The target is a sugar ABC transporter permease protein from Cyanobacteriota, possibly a single domain of it.

Target sequence: MSFESNVKLTIALINLDLDAEEQELEARNLLREVKDLDVESAELVAVTETPEGSKSIGGFLVGVLQTEVSLANFKQLLGFLRDRLSNKSIELEVEANGKKLKVKASSQQELVMAIEQAQKFIEGS

Starting minibinder: SIEEVEFDYDPRLGRFYLFIPAPYLIVEAESADRQEILSLYESIYRFYRRRRREERRARRRTGGAPQ

Structure prediction before any mutation:
Amino acid sequence: MSFESNVKLTIALINLDLDAEEQELEARNLLREVKDLDVESAELVAVTETPEGSKSIGGFLVGVLQTEVSLANFKQLLGFLRDRLSNKSIELEVEANGKKLKVKASSQQELVMAIEQAQKFIEGS
Amino acid sequence: SIEEVEFDYDPRLGRFYLFIPAPYLIVEAESADRQEILSLYESIYRFYRRRRREERRARRRTGGAPQ
Repeated sequence: MSFESNVKLTIALINLDLDAEEQELEARNLLREVKDLDVESAELVAVTETPEGSKSIGGFLVGVLQTEVSLANFKQLLGFLRDRLSNKSIELEVEANGKKLKVKASSQQELVMAIEQAQKFIEGS
Repeated sequence: SIEEVEFDYDPRLGRFYLFIPAPYLIVEAESADRQEILSLYESIYRFYRRRRREERRARRRTGGAPQ
């Protein structure tokens, strides 16, 4: 009997100079690429109320996607994100096995750090 | 700054909570394992110290005028 936990990732694209439509397009493009990976699921984030500091279009948060991946494929997904989101400001949340890590990174150095720490924190080492 | 770090324990959830409001990098973390939280804090602290040292070296190469 195997009860491997999936890792839930929430990815928010944070760009100071992009309008909501541009952020939505970037998120939808990223969503399409993530769906082509070995993930269990990937979708935009639905809301009933827009959190402060966020925008929504059609009942979804602008620039935000959520994906669920097996622990076995977690490292490969993080590697993809590191390369694909190079030079972008993002907020990354990972949750698995009763642990949660949320990092808001505003530069390339912080992005690489965020990805490395997410891997270590979730994989336990 | 990193001196404004929050580290608390919630006995109802059985989880430790960490919040680091560093420049350009904001970190929040929850875990039932105290050592995982402390290890994360140490990694973030080392990263921030290294970045500050690199910034000081870069200022010296451009003529040493601090801001």

All structures here are predicted, and every verdict on binding comes from computed assessment of their interfaces, not from measurement.

## Round 1

What happens to the starting design, the first baseline, with glutamine in place of Ile26, valine in place of Ala29 and tryptophan in place of Phe47? Ile26 pairs backbones with target Lys104 and rests against it, Ala29 only grazes the target, and helical Phe47 covers target Gln109, Glu110 and Met113.

Result: Predicted affinity is much lower. Trp47 keeps those partners and Val29 reaches target Phe121, but binder Ile37 and Leu40 lose that ring, and Gln26 keeps only the backbone bond. Added bulk may disturb the fit.

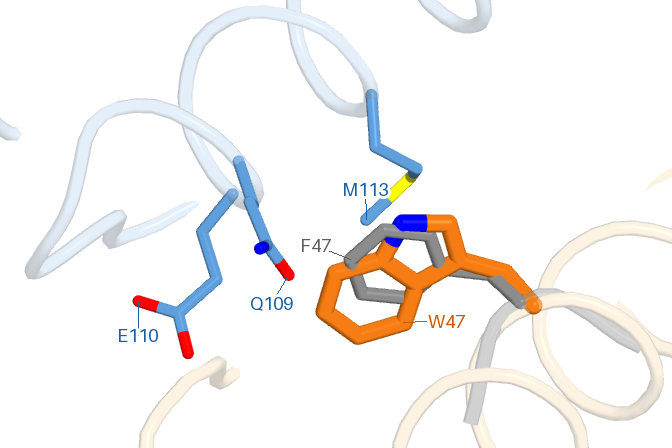
Tryptophan in place of Phe47 near target Gln109, Glu110 and Met113, with old side chains gray, new ones orange and target residues blue. The close-ups each come from a single predicted structure, whose polar contacts are dashed; only those that persist from model to model count as bonds in the text.

## Round 2

How does the helix fare with leucine in place of Phe47, tyrosine in place of Arg51 and phenylalanine in place of Glu54? Beside the Phe47 patch, Arg51 forms a salt bridge with target Glu110, while Glu54 brushes target Gln109.

Result: The modelled interaction gets weaker. Leu47 retains only target Met113, and neither new ring finds a steady partner. Lost coverage and the missing charge pair are plausible causes.

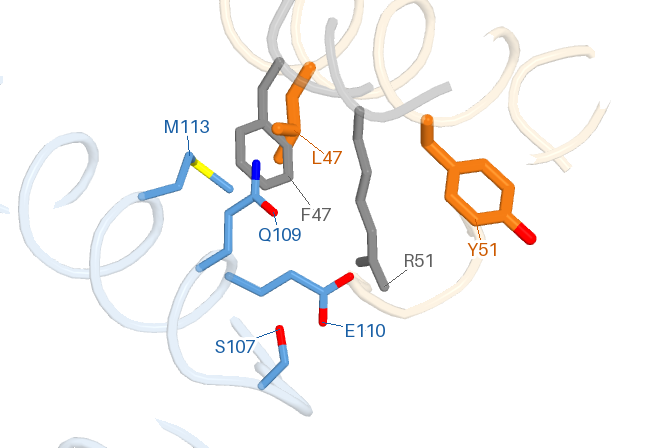
Leucine in place of Phe47 and tyrosine in place of Arg51, near target Gln109, Glu110 and Met113.

## Round 3

What about isoleucine in place of Leu25, methionine in place of Glu30 and glutamate in place of Arg51? Leu25 lies against target Ala105 and Glu110, Glu30 pairs backbones with target Lys100, and Arg51 supplies the salt bridge.

Result: Computed binding goes down. Ile25 gains target Met113 and Ala114, and Met30 keeps the backbone bond. Glu51, however, cannot bridge to the similarly charged target Glu110, a likely cost.

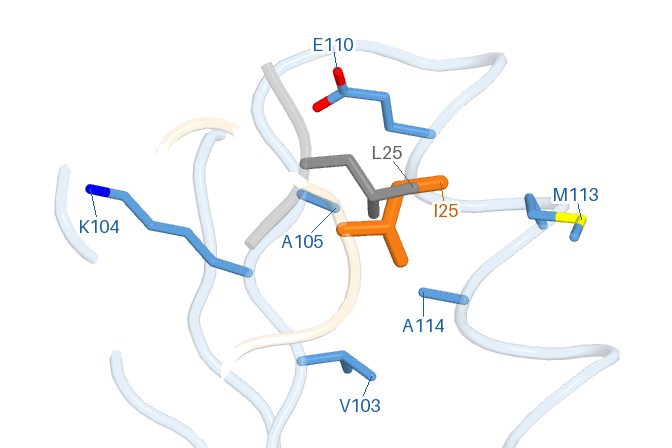
Isoleucine in place of Leu25, near target Ala105, Glu110, Met113 and Ala114.

## Round 4

What follows from phenylalanine in place of Ile26, lysine in place of Glu28 and phenylalanine in place of Leu40? The first two pair backbones with target Lys104 and Lys102, and helical Leu40 meets target Gln117 and Phe121.

Result: The combination is predicted to diminish binding greatly. Both pairings survive and Phe40 adds target Leu101, but binder Tyr24 loses its backbone bond to target Ser106. Lys28 may also be unwelcome beside the target's lysines.

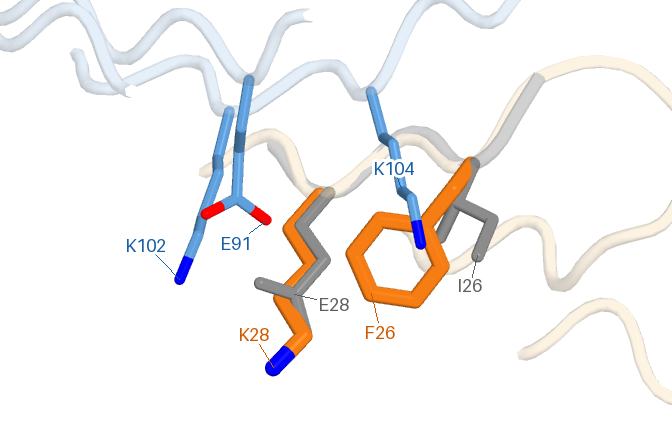
Phenylalanine in place of Ile26 and lysine in place of Glu28, near target Lys102 and Lys104.

## Round 5

How do aspartate in place of Glu28, leucine in place of Ala29 and glutamine in place of Phe47 perform? Glu28 bonds to the backbone of target Lys102, Ala29 skims target Leu101 and Phe121, and Phe47 covers target Met113 and its neighbours.

Result: Predicted affinity is far lower, and no reliable bound arrangement emerges. Crowding at 29 or losing the hydrophobic ring at 47 could be responsible, but there are no contacts to check.

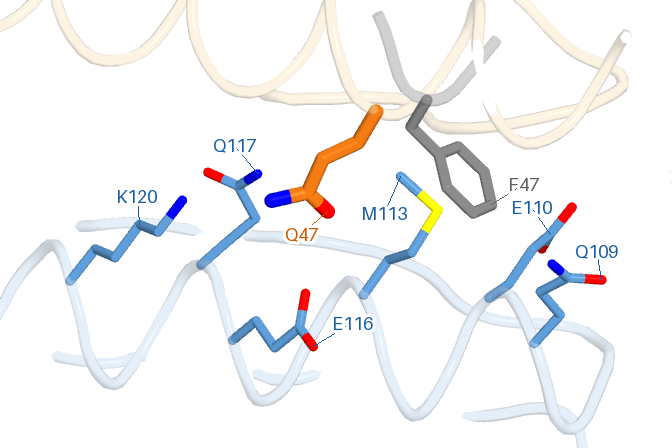
Glutamine in place of Phe47, with target Gln109, Glu110 and Met113.

## Round 6

What comes of tyrosine in place of Leu25, lysine in place of Glu30 and methionine in place of Phe47? The originals touch target Ala105, Lys100 and Met113 respectively, among others.

Result: The modelled interaction gets much weaker, with the binder's placement uncertain. Tyrosine may be too large here, or Lys30 may repel target Lys100; both are conjecture.

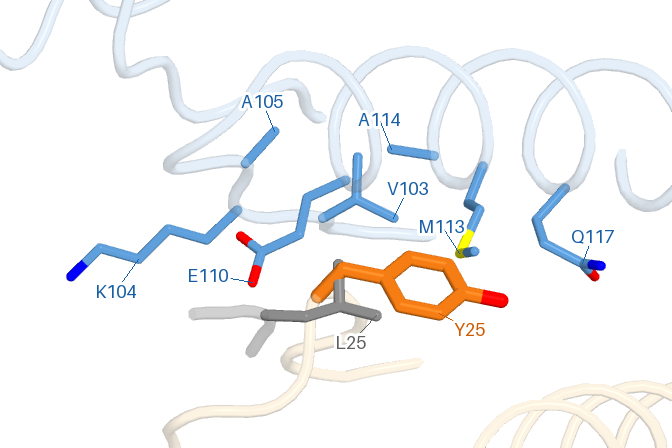
Tyrosine in place of Leu25, with target Ala105, Glu110 and Met113.

## Round 7

What is the effect of phenylalanine in place of Val27, leucine in place of Ser43 and glutamine in place of Arg51? Val27 sits against target Val103, Ser43 is just within reach of target Gln117, and Arg51 pairs with target Glu110.

Result: Computed binding goes down sharply. Phe27 adds target Leu101 and Leu43 meets target Gln117, but the salt bridge and binder Tyr24's backbone bond disappear. Extra hydrophobic contact apparently does not compensate.

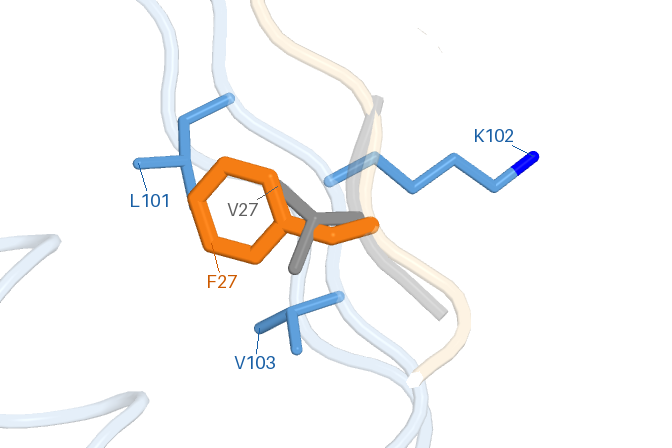
Phenylalanine in place of Val27, near target Leu101 and Val103.

## Round 8

What changes with histidine in place of Tyr24, lysine in place of Leu25 and phenylalanine in place of Ile44? Loop residue Tyr24 bonds to the backbone of target Ser106, Leu25 contacts target Ala105, and Ile44 touches target Met113.

Result: Predicted affinity is lower. Phe44 adds target Val103 and Gln117, but His24 bonds to target Lys104 instead and Lys25 makes little contact. This end of the binder's strand seems to slip.

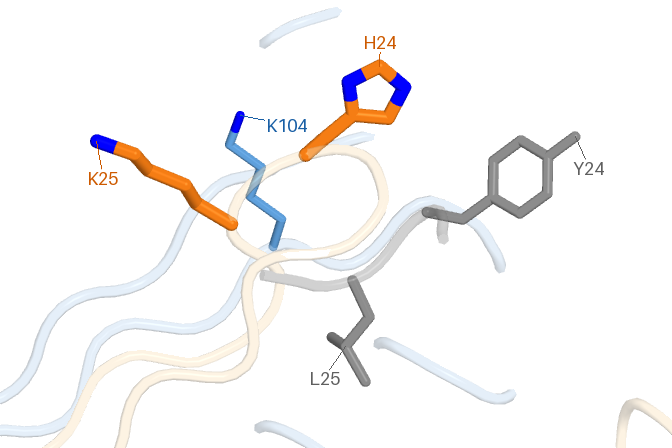
Histidine in place of Tyr24 and lysine in place of Leu25 near target Lys104, with the old binder overlaid on the new pose.

## Round 9

How does the baseline respond to histidine in place of Arg15, leucine in place of Ile26 and aspartate in place of Glu28? These residues contact target Gly98, Lys104 and Lys102 respectively.

Result: These edits are predicted to diminish binding substantially. Both strand residues keep their backbone bonds, but His15 has no steady partner, Leu26 stops resting on target Lys104, and binder Tyr24 loses its bond to target Ser106. Leucine, less strand-favoring than isoleucine, may contribute.

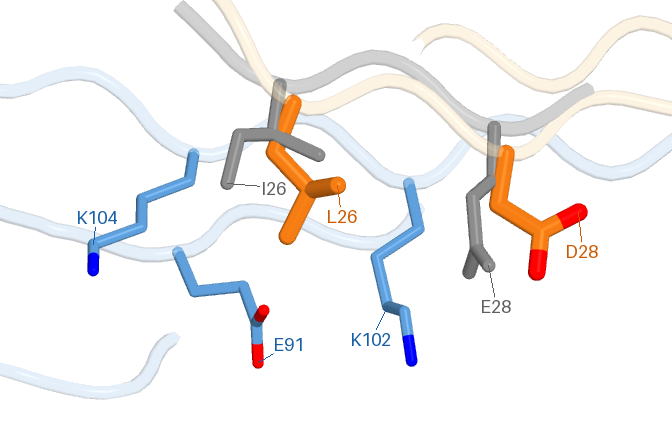
Leucine in place of Ile26 and aspartate in place of Glu28, near target Lys102 and Lys104.

## Round 10

What about glutamate in place of Tyr24, arginine in place of Glu42 and lysine in place of Arg51? Tyr24 touches target Ser106 and Glu110, Glu42 has no steady partner, and Arg51 bridges to target Glu110.

Result: Predicted affinity is higher, and all three edits enter the baseline. Lys51 preserves the bridge, and Arg42 stays off the interface. Glu24 keeps the backbone bond and adds target Ser107, which may offset sitting near the negative target Glu110. No single edit can be credited.

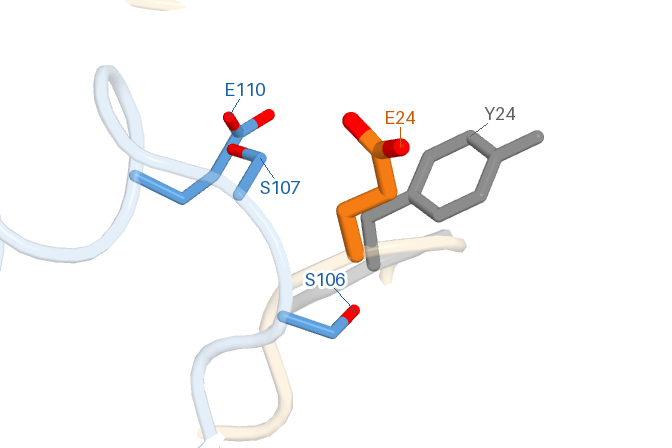
Glutamate in place of Tyr24, near target Ser106, Ser107 and Glu110.

## Round 11

What happens with arginine in place of Glu6, aspartate in place of Glu36 and proline in place of Ala65? Only Glu36 has steady contacts, touching target Phe121 and forming a salt bridge with target Lys99.

Result: The modelled interaction gets stronger, so these edits join the baseline. Asp36 keeps both partners, while Arg6 and Pro65 have none. Binder Arg15 now hydrogen-bonds to the backbone of target Gly98, and binder Glu30 leans on target Lys100. The shorter acid may seat this end better, though its effect is not isolated.

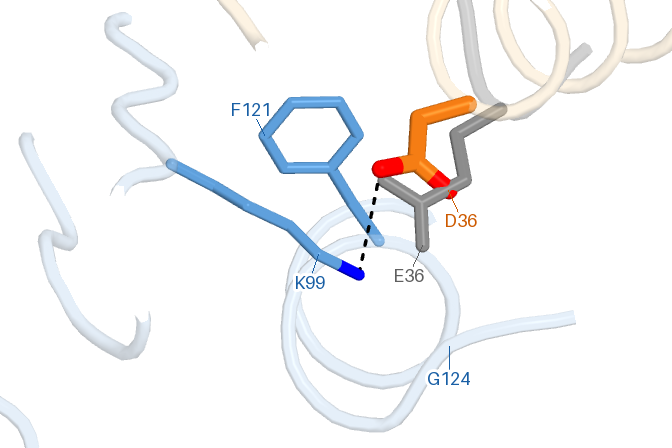
Aspartate in place of Glu36, near target Lys99 and Phe121.

## Round 12

What follows from glutamate in place of Asp36, lysine in place of Tyr48 and leucine in place of Lys51? Asp36 contacts target Lys99 and Phe121, while Tyr48 hydrogen-bonds to target Glu110 and Lys51 bridges to it.

Result: Computed binding goes down steeply. Glu36 keeps its salt bridge, but positions 48 and 51 both release target Glu110, and binder Glu24 loses its backbone bond. The polar grip on that glutamate probably matters.

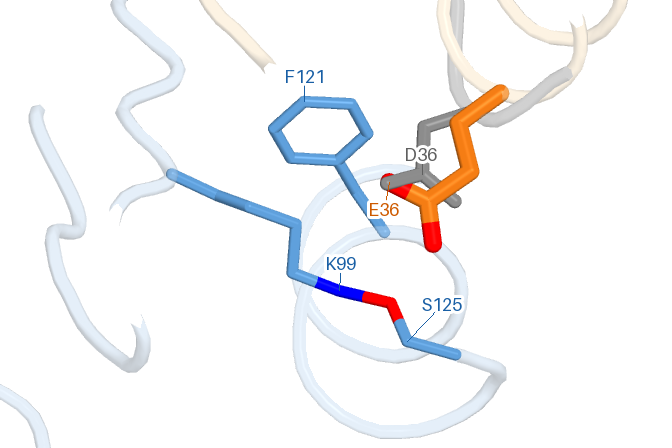
Glutamate in place of Asp36, near target Lys99 and Phe121.

## Round 13

How do asparagine in place of Arg15, valine in place of Ile26 and aspartate in place of Glu28 fare? The originals hydrogen-bond to the backbones of target Gly98, Lys104 and Lys102.

Result: Predicted affinity is essentially unchanged, and the baseline stays. Asn15 loses its contact, but both strand bonds persist. Arg15 therefore looks dispensable, and Asp28 alone is unlikely to explain rounds 5 and 9. Valine, branched like isoleucine, may preserve the strand's shape.

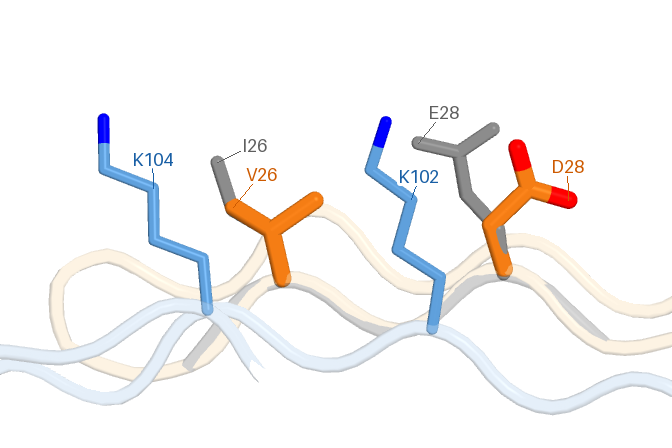
Valine in place of Ile26 and aspartate in place of Glu28, near target Lys102 and Lys104.

## Round 14

What comes of aspartate in place of Glu24, aspartate in place of Ala29 and isoleucine in place of Asp36? Glu24 bonds to target Ser106, Ala29 now rests on target Phe121, and Asp36 bridges to target Lys99.

Result: The modelled interaction gets far weaker, and no trustworthy complex is found. A charge beside target Phe121 and an uncharged residue at 36 are possible reasons.

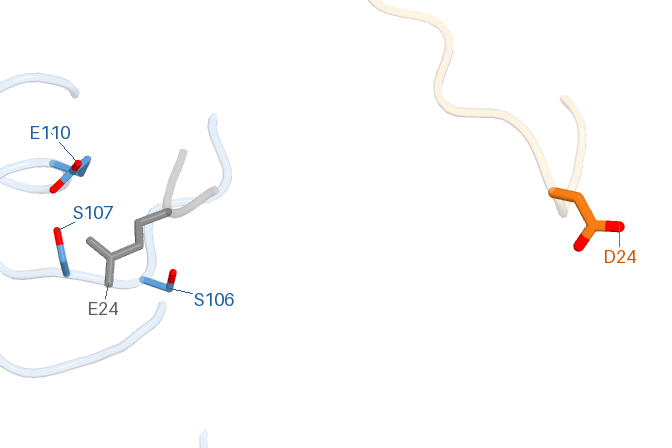
Aspartate in place of Glu24 near target Ser106, Ser107 and Glu110, with the variant overlaid on the earlier design's pose.

## Round 15

What is the effect of tyrosine in place of Glu24, methionine in place of Ile26 and tryptophan in place of Leu40? The first two pair backbones with target Ser106 and Lys104, and Leu40 touches target Gln117 and Phe121.

Result: Predicted affinity is much lower. Trp40 adds target Leu101 and a hydrogen bond to target Gln117, but both backbone pairings vanish. Since Tyr24 pairs in the starting design, the bulky ring or Met26 is the likelier disruption.

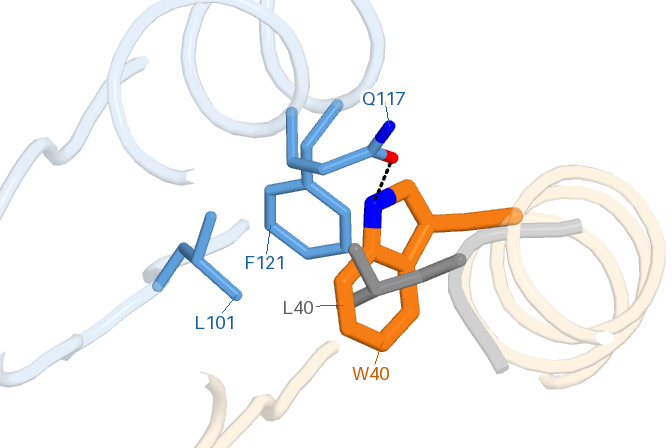
Tryptophan in place of Leu40, near target Leu101, Gln117 and Phe121.

## Round 16

What about aspartate in place of Glu30, leucine in place of Ser43 and alanine in place of Lys51? Glu30 lies along target Lys100, Ser43 now hydrogen-bonds to target Gln117, and Lys51 pairs with target Glu110.

Result: The set is predicted to diminish binding markedly. Asp30 keeps only its backbone bond, Leu43 touches target Gln117 without bonding, and Ala51 has no steady partner. The lost polar interactions probably add up.

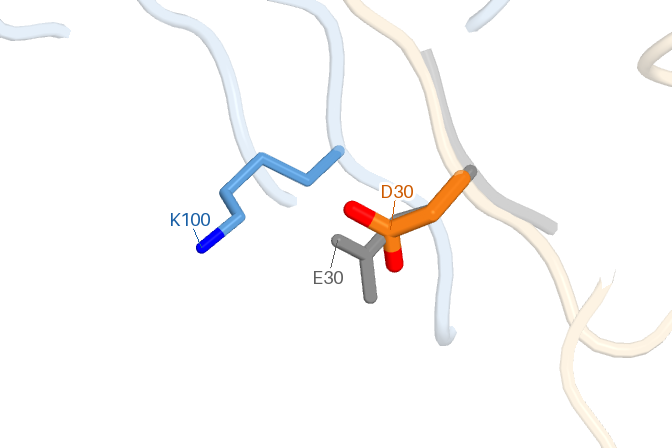
Aspartate in place of Glu30, beside target Lys100.

## Round 17

How does the baseline respond to isoleucine in place of Phe7, glutamate in place of Asp36 and leucine in place of Lys51? Phe7 has no steady target contact, while the others bridge to target Lys99 and Glu110 respectively.

Result: Computed binding goes down a long way. Glu36 keeps its bridge but leaves target Phe121, Leu51 cannot form one, and binder Glu24 loses its backbone bond. This echoes round 12 without editing Tyr48, pointing to the two shared edits.

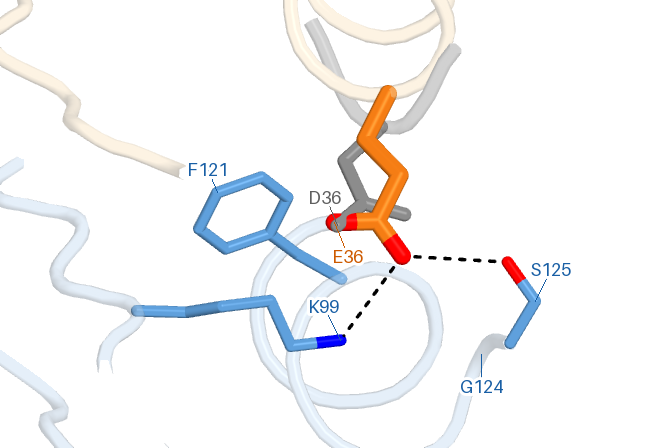
Glutamate in place of Asp36, near target Lys99 and Phe121.

## What the predictions favor

The best design is the round 11 baseline, with Arg6, Glu24, Asp36, Arg42, Lys51 and Pro65. Its interface is confidently modelled and its predicted affinity is higher than the starting design's.

Final sequence: SIEEVRFDYDPRLGRFYLFIPAPELIVEAESADRQDILSLYRSIYRFYRRKRREERRARRRTGGPPQ

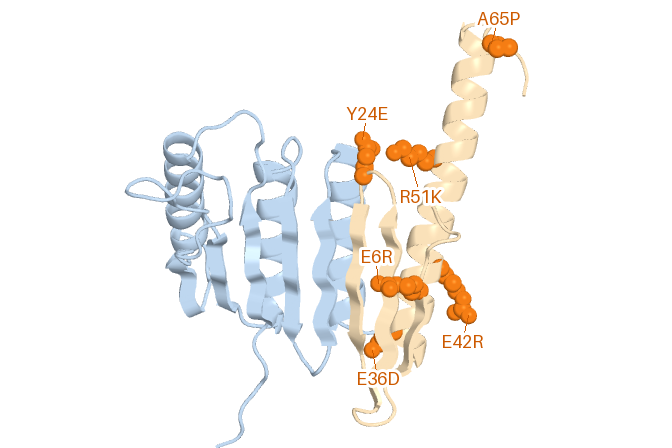
The final complex, with the target pale blue, the binder pale orange and side chains that differ from the start as orange spheres.

The predictions favor a binder whose positions 24, 26, 28 and 30 pair backbones with target Ser106, Lys104, Lys102 and Lys100. Glutamate suits 24 and 30, isoleucine or valine 26, and either acid 28. Between them, modest hydrophobic residues (Leu25, Val27 and Ala29) face the target.

On the binder's helix, Leu40, Ile44 and Phe47 cover target Phe121 and Met113, while Ser43 and Tyr48 hydrogen-bond to target Gln117 and Glu110. Salt bridges flank this patch: an acid at 36 for target Lys99, and lysine or arginine at 51 for target Glu110.

Every design lacking the positive charge at 51 has lower predicted affinity, as does every design that replaces Phe47 or enlarges position 25, 27, 29, 40 or 44. Because edits always come in threes, these are patterns rather than isolated effects. They argue against trading strand pairing or salt bridges for extra bulk.